Scientist: The target is a DUF6933 domain-containing protein from Agarivorans: MIEIQISNDVQAWLPRELPSLENASVRHSWSAHAFAVDSHECLAVLERNSGYVMLFFDLNKRDYQNFSRVWQLRLLTEAIAVADLQDEEIEALKKNMLADFQNVLVTDGVNHPVAPQLDKLKNLIQVMAKREGKVPSQQMDEFRWGVILNDYAQRQNGLSPYQKMQSQWQAMAATAQFHQVSAQSSSTKLLH

The starting minibinder is: MLSEEEEEEEKKEIKKKWKEFKKKLKKADDDEEVAEAMMKFNRDLEKHGDSLLFKLLRAIRSS

Here is the predicted structure of the unmutated complex.
Amino acid sequence: MIEIQISNDVQAWLPRELPSLENASVRHSWSAHAFAVDSHECLAVLERNSGYVMLFFDLNKRDYQNFSRVWQLRLLTEAIAVADLQDEEIEALKKNMLADFQNVLVTDGVNHPVAPQLDKLKNLIQVMAKREGKVPSQQMDEFRWGVILNDYAQRQNGLSPYQKMQSQWQAMAATAQFHQVSAQSSSTKLLH
Amino acid sequence: MLSEEEEEEEKKEIKKKWKEFKKKLKKADDDEEVAEAMMKFNRDLEKHGDSLLFKLLRAIRSS
Repeated sequence: MIEIQISNDVQAWLPRELPSLENASVRHSWSAHAFAVDSHECLAVLERNSGYVMLFFDLNKRDYQNFSRVWQLRLLTEAIAVADLQDEEIEALKKNMLADFQNVLVTDGVNHPVAPQLDKLKNLIQVMAKREGKVPSQQMDEFRWGVILNDYAQRQNGLSPYQKMQSQWQAMAATAQFHQVSAQSSSTKLLH
Repeated sequence: MLSEEEEEEEKKEIKKKWKEFKKKLKKADDDEEVAEAMMKFNRDLEKHGDSLLFKLLRAIRSS
């Protein structure tokens, strides 16, 4: 199951009946936090294990009402770009991700404090926009800003969020290939 | 469509810009200096066009 916790600061635009998961043990959790960037809004969506961020600027109410879909399409695009895999490995990763998309849950963030990583990113993004005089207007621009931010934080244990998330996607691809090979095997592991 | 020789020149250029970017990050004392370095590198990437972005990013990480 993939959980995306969205902070209270965008609740007016979210579906009113979002579930709240208390004490749920969820792997590959994402946190989304919206903040002002000059006259624009940025939604920063962070993968908690890696610190990898995806950026969305100026999402409208319809986008928030359909955020699971918005997130899924962006995730596929960025994973394919970042995973640095052979074509067959990419296909295995895509199949795994499409299967996992049946189990995506968008939840209310329930007054969670902003993670320190998100506060740092917020400040950088605000200064970046001020110096550039604009925000990303297209998905490729959003991706490029994200890549630079994700490769910046190499200070923790010598791996950047980009590298950590790449490794997670590579591991997912390898796991998907292993399950496919095991499913084709004539032998069974249930022997007593 | 770029030739293989033109792509290699683009990769060499972006590797130099990336090394300059990393050097500026090491010297940066605050978020203003970090953001300036990031935006300069963003503009360097943008000049090479979106069609090469993924190939250029792979090139700087393979070093």

Colleague: All the structures and binding effects we discuss are predicted, not measured.

Scientist: The first edit is L45F. The binder's Leu45 rests against the target's Arg144 and Ile148. Better, worse or tie?

Colleague: Far worse, by prediction. The binder can't be placed reliably, so its new contacts are unknown. The ring may be too bulky here.

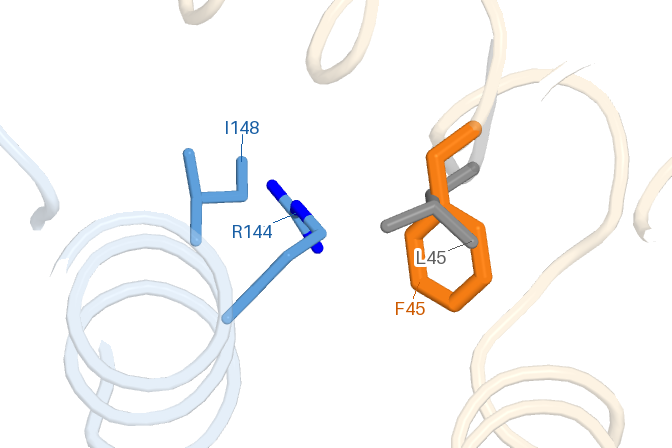
L45F beside target Arg144 and Ile148, with the old side chain gray, the new one orange and target residues blue. These views use one predicted model apiece and draw its polar contacts as dashes; the text goes by what most predictions agree on, which may be fewer bonds.

Scientist: What's the likely effect of E32I? Glu32 forms a salt bridge with target Arg131.

Colleague: Likely a loss in binding, with an uncertain pose. Isoleucine can't pair with arginine's charge, which may explain it.

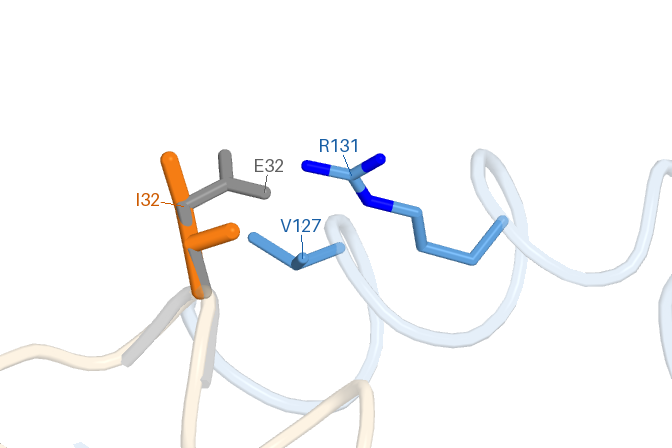
E32I beside target Val127 and Arg131.

Scientist: L57Q replaces a leucine touching target Phe143 and Val147. Keep or toss?

Colleague: Toss; predicted binding worsens. No dependable pose emerges, but a polar amide probably suits that greasy patch poorly.

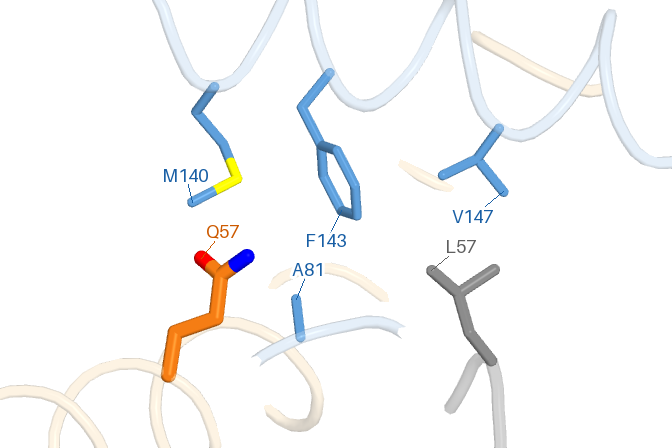
L57Q, overlaid on the earlier pose, near target Ala81, Met140, Phe143 and Val147.

Scientist: Does E32D with E36Q hurt? Both glutamates form salt bridges with target Arg131.

Colleague: Yes, it hurts modelled binding. Asp32 keeps its bridge and touches target Val127, while Gln36 contacts Arg131 without a charge. The shortening, the neutralization or both could be responsible.

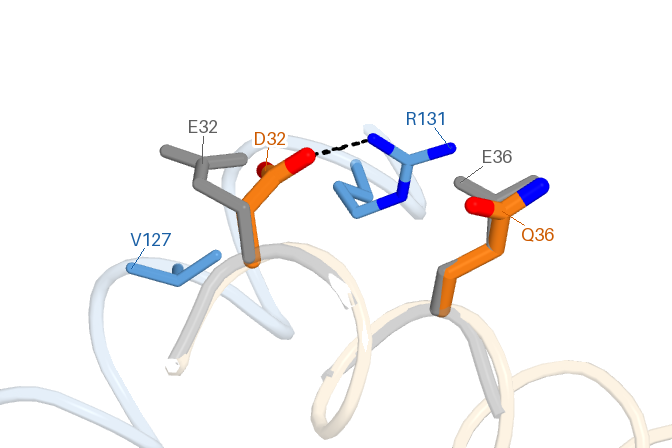
E32D and E36Q beside target Val127 and Arg131.

Scientist: Ala35 sits against target Val127 and Met128. What impact does A35I have?

Colleague: Predicted binding strength drops sharply, and the pose is unreliable. A branched side chain probably overfills the space alanine occupies.

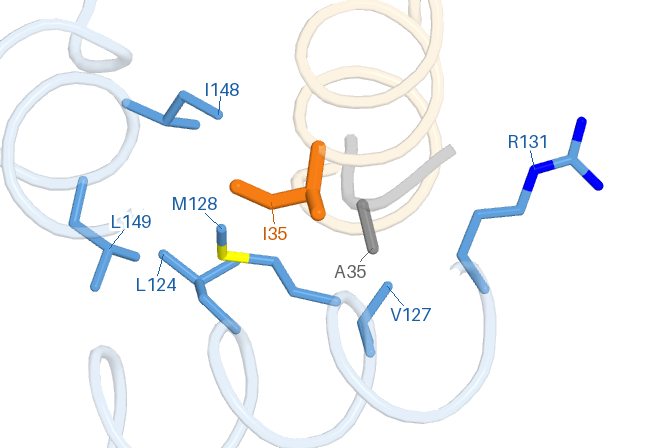
A35I among target Leu124, Val127, Met128 and Ile148.

Scientist: In W18Y, the original tryptophan only grazes target Asp151. How would you tag this design?

Colleague: Better, as predicted binding goes, so it becomes the running best. Tyr18 lies against Asp151 and hydrogen-bonds to it, and binder Lys22 gains a salt bridge there. The hydroxyl seems well placed for that carboxylate.

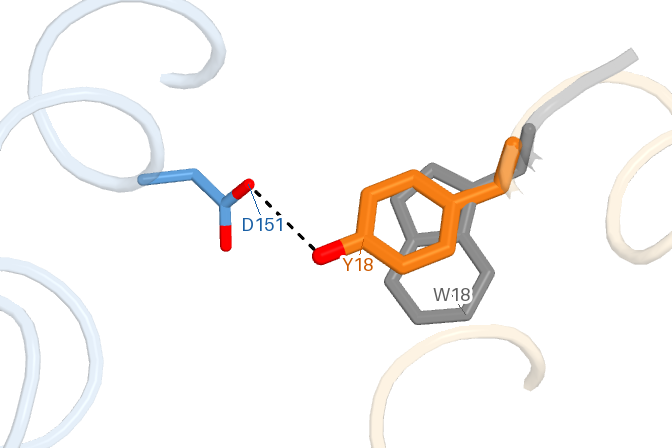
W18Y beside target Asp151.

Scientist: Now V34K with N42D. Val34 touches target Leu124 and Tyr152; Asn42 hydrogen-bonds to target Arg144 and touches Ile148. The likely effect?

Colleague: Likely a gain, and both edits carry forward. Lys34 hydrogen-bonds to Tyr152, and Asp42 forms a salt bridge with Arg144, though binder Asp50 loses its own. Either new interaction could account for the gain.

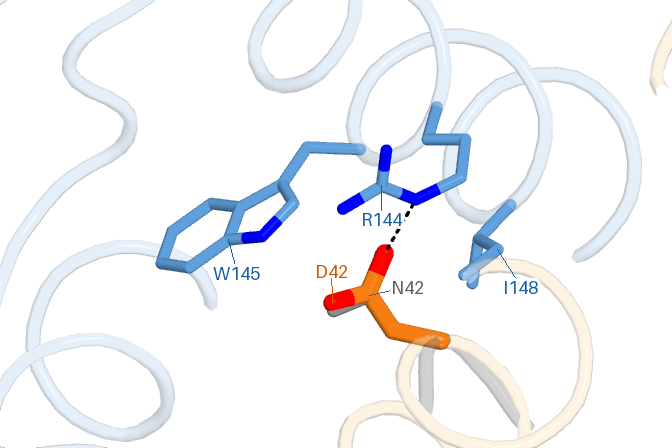
N42D beside target Arg144, Trp145 and Ile148.

Scientist: K22R with M39F: keep or toss? Lys22 pairs with target Asp151, and Met39 lies against target Met128, Glu132 and Trp145.

Colleague: Toss; computed binding is far worse than for the running best, with no trustworthy pose. The rigid ring might crowd its site, but the arginine could also be responsible.

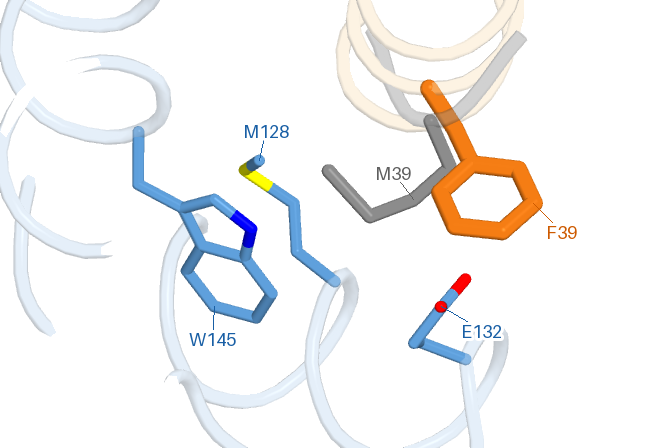
M39F among target Met128, Glu132 and Trp145.

Scientist: Does M39V with L53F hurt? That changes the same methionine, plus a leucine touching target Met140, Phe143 and Arg144.

Colleague: No, it's predicted to help, giving a new running best. Phe53 keeps those contacts and reaches target Val147. Val39 lets go of target Trp145, which now hydrogen-bonds to binder Asp42, while binder Glu46 loses its bridge to Arg144. Fuller packing at 53 or extra room at 39 might be the benefit.

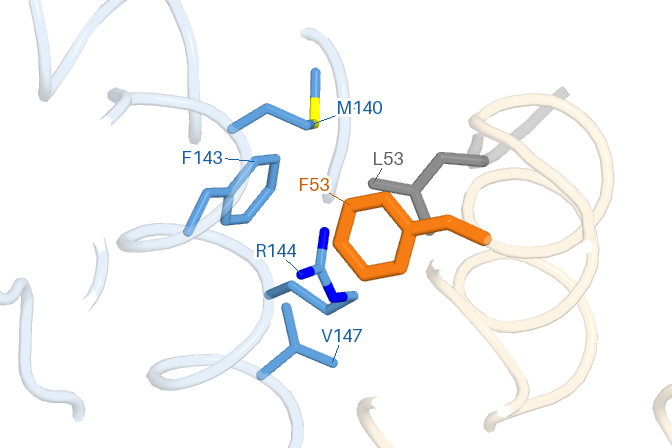
L53F among target Met140, Phe143, Arg144 and Val147.

Scientist: Glu36 leans on target Arg131 and pairs with its charge. What does E36A do to binding strength?

Colleague: It's essentially unaffected in the prediction, so the running best keeps Glu36. Ala36 still touches Arg131, suggesting this salt bridge is dispensable.

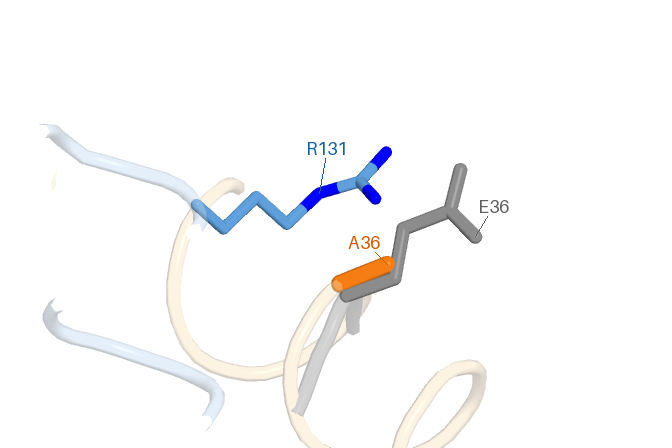
E36A beside target Arg131.

Scientist: E36D with F53Y changes that glutamate and the ring on target Met140, Phe143, Arg144 and Val147. Better, worse or tie?

Colleague: Worse, as modelled. Asp36 keeps the bridge, but Tyr53 trades Arg144 and Val147 for target Thr77 and Ala81, and binder Ile60 leaves target Asp151 and Tyr162. Perhaps the hydroxyl displaces the ring, though neither edit is isolated.

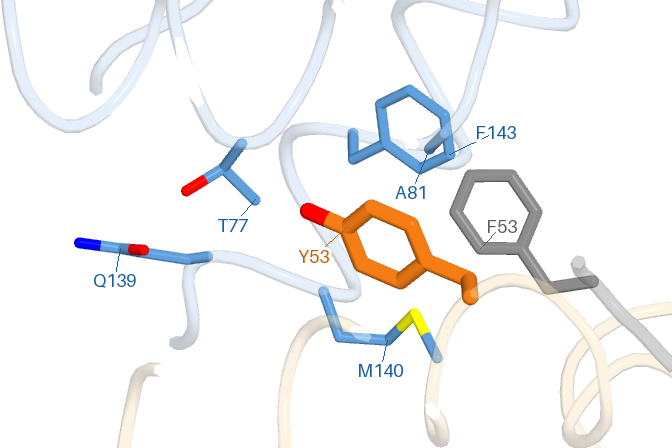
F53Y near target Thr77, Ala81, Met140 and Phe143, with the old binder overlaid on the new pose.

Scientist: What's likely with R58K and S62N? Arg58 forms a salt bridge with target Asp84; Ser62 only brushes target Gln163, Gln166, Ser167 and Gln170.

Colleague: Likely a gain in binding, and both edits stay. Neither new residue holds a consistent target contact. Binder Glu46 regains its bridge to target Arg144, but the contacts offer no direct explanation.

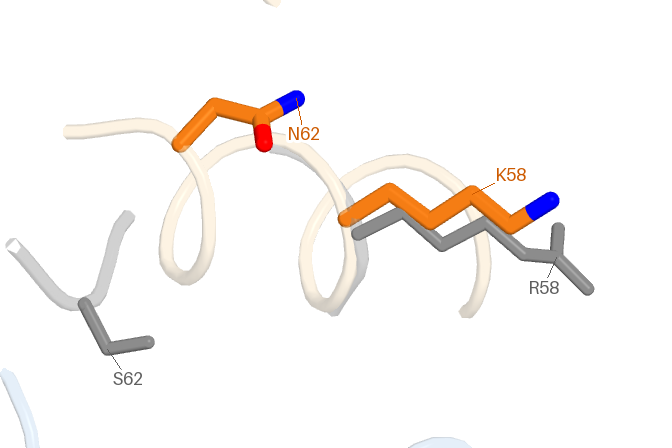
R58K and S62N, with the old binder overlaid on the new pose and no target residue near enough to draw.

Scientist: L25Q with V39M: Leu25 touches target Tyr152, and Val39 touches target Met128 and Glu132. Keep or toss?

Colleague: Toss; expected binding weakens. Gln25 adds a hydrogen bond to Tyr152's backbone, and Met39 reaches target Trp145 again. Added contacts needn't help: partly burying an amide or restraining a flexible methionine may cost more than it returns.

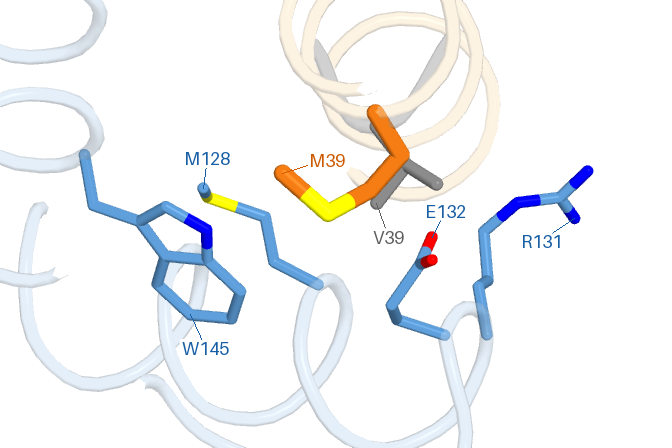
V39M among target Met128, Arg131, Glu132 and Trp145.

Scientist: Does Y18F with D31E hurt? Tyr18 hydrogen-bonds to target Asp151, while Asp31 pairs with target Lys120 and touches Leu124.

Colleague: Yes, predicted binding suffers badly. Phe18 still touches Asp151 and Glu31 still touches Leu124, but the hydrogen bond and salt bridge vanish. Either loss could matter, and keeping a charge doesn't guarantee keeping its partner.

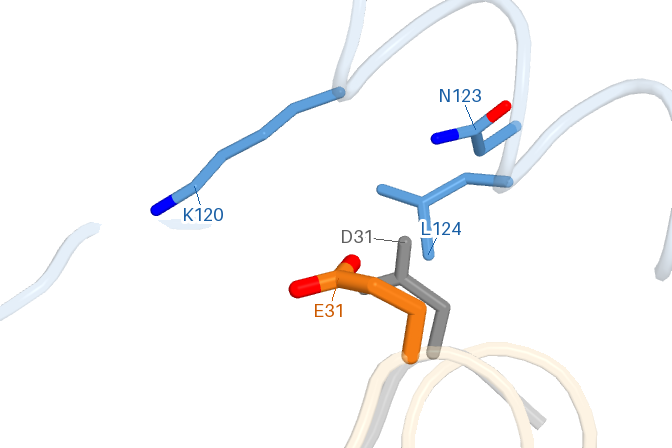
D31E beside target Lys120, Asn123 and Leu124.

Scientist: What's the impact of D42L with F53M? Asp42 pairs with target Arg144 and hydrogen-bonds to Trp145; Phe53 covers target Met140, Phe143, Arg144 and Val147.

Colleague: Computed binding strength falls steeply. Leu42 offers only packing, Met53 misses Met140, and binder Glu46 loses its bridge to Arg144. Stripping that arginine of its partners plausibly hurts, as might losing the ring.

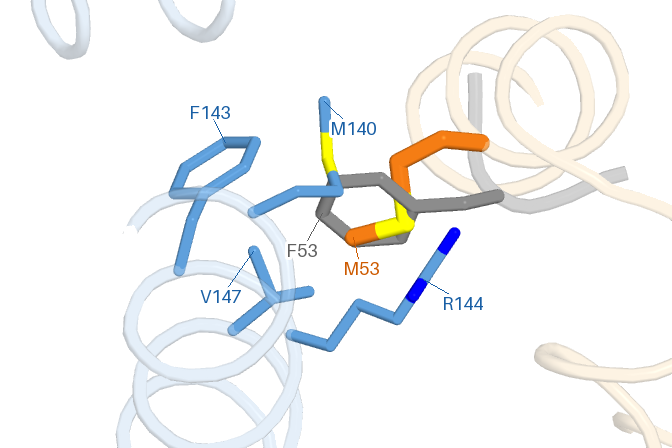
F53M among target Met140, Phe143, Arg144 and Val147.

Scientist: Tag V39N with D42N for me. Val39 meets target Met128 and Glu132; Asp42 engages target Arg144 and Trp145 but sits near Glu132's like charge.

Colleague: A predicted tie, so the running best stands. Asn39 hydrogen-bonds to Met128's backbone, and Asn42 to Arg144. These bonds and reduced repulsion may offset the lost salt bridge.

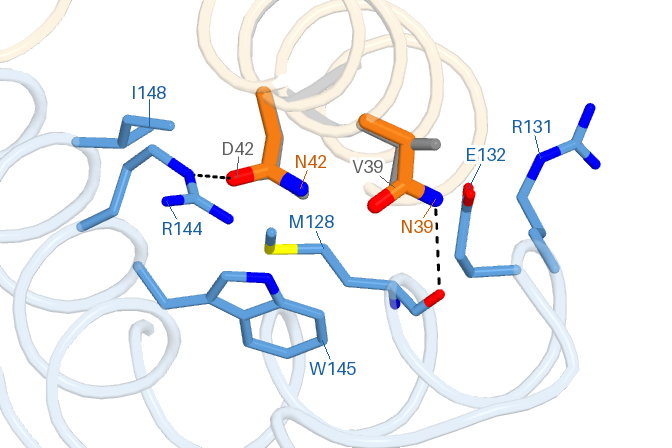
V39N and D42N near target Met128, Glu132, Arg144 and Trp145.

Scientist: What's the likely effect of E32D with L56R? Glu32 pairs with target Arg131, and Leu56 hardly reaches target Val147.

Colleague: Likely a loss. Arg56 forms a salt bridge with target Asp84, but the binder shifts, Asp32 only skims Arg131, and binder Phe53 leaves target Arg144 and Val147. The new bridge may pull the binder off better contacts, though the shorter Asp32 could contribute.

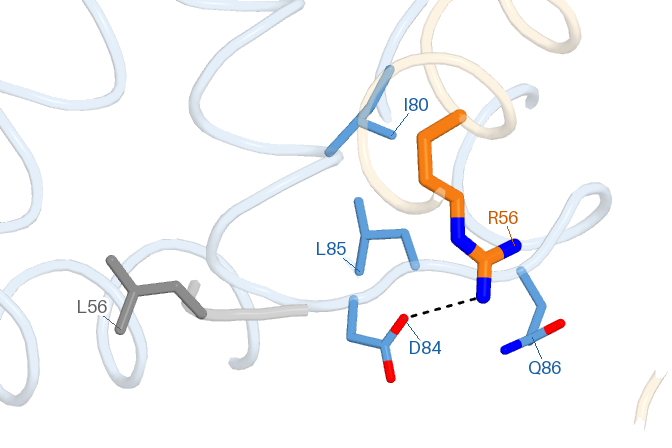
L56R near target Ile80, Asp84, Leu85 and Gln86, with the old binder overlaid on the new pose.

Scientist: F53I with L57M: keep or toss? Phe53 lies on target Met140, Phe143, Arg144 and Val147, and Leu57 on target Ala81, Val147 and Tyr162.

Colleague: Toss; modelled binding is far worse. Ile53 makes no lasting contact, and Met57 just grazes Val147. Hydrophobic character alone seems insufficient without a matching shape.

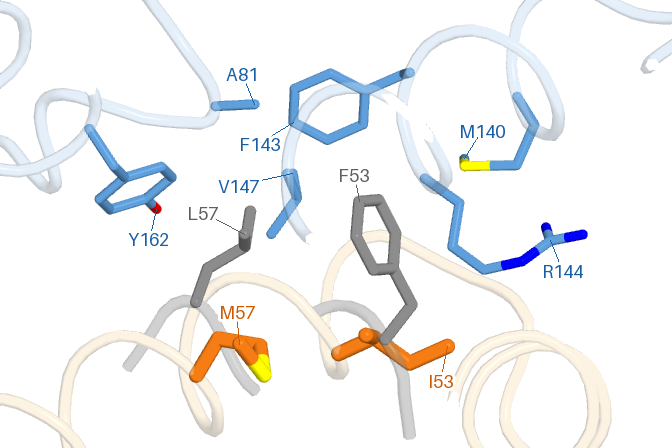
F53I and L57M near target Ala81, Phe143, Val147 and Tyr162.

Scientist: Which design is best overall?

Colleague: The one carrying W18Y, V34K, M39V, N42D, L53F, R58K and S62N. It has a confidently modelled interface and is predicted to bind far better than the start: MLSEEEEEEEKKEIKKKYKEFKKKLKKADDDEEKAEAMVKFDRDLEKHGDSLFFKLLKAIRNS

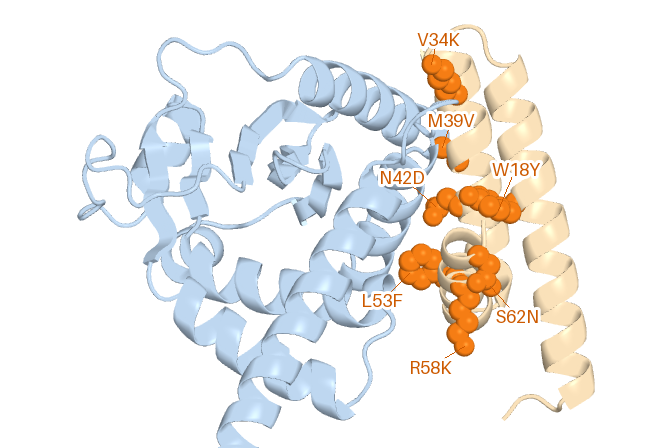
The final complex, with the target pale blue, the binder pale orange and side chains that differ from the start as orange spheres.

Scientist: So what does this target want from a binder?

Colleague: The predictions favor closely fitted hydrophobic packing. The binder's Phe21, Met38, Phe41 and Leu45 gather on target Ile148, small Ala35 fits against target Val127 and Met128, and Phe53 and Leu57 cover the patch around target Val147.

Around that, they favor polar partners with suitable reach: Tyr18 for target Asp151, Asp31 for target Lys120, Glu32 for target Arg131, and Asp42 for target Arg144. Valine serves at binder position 39, though asparagines at both 39 and 42 do about as well, and position 36 can spare its charge.

They disfavor extra bulk at 35 or 45, isoleucine at 32 and glutamine at 57. Less certainly, since those edits come in pairs, they also discourage replacing Phe53 or putting a greasy side chain at 42.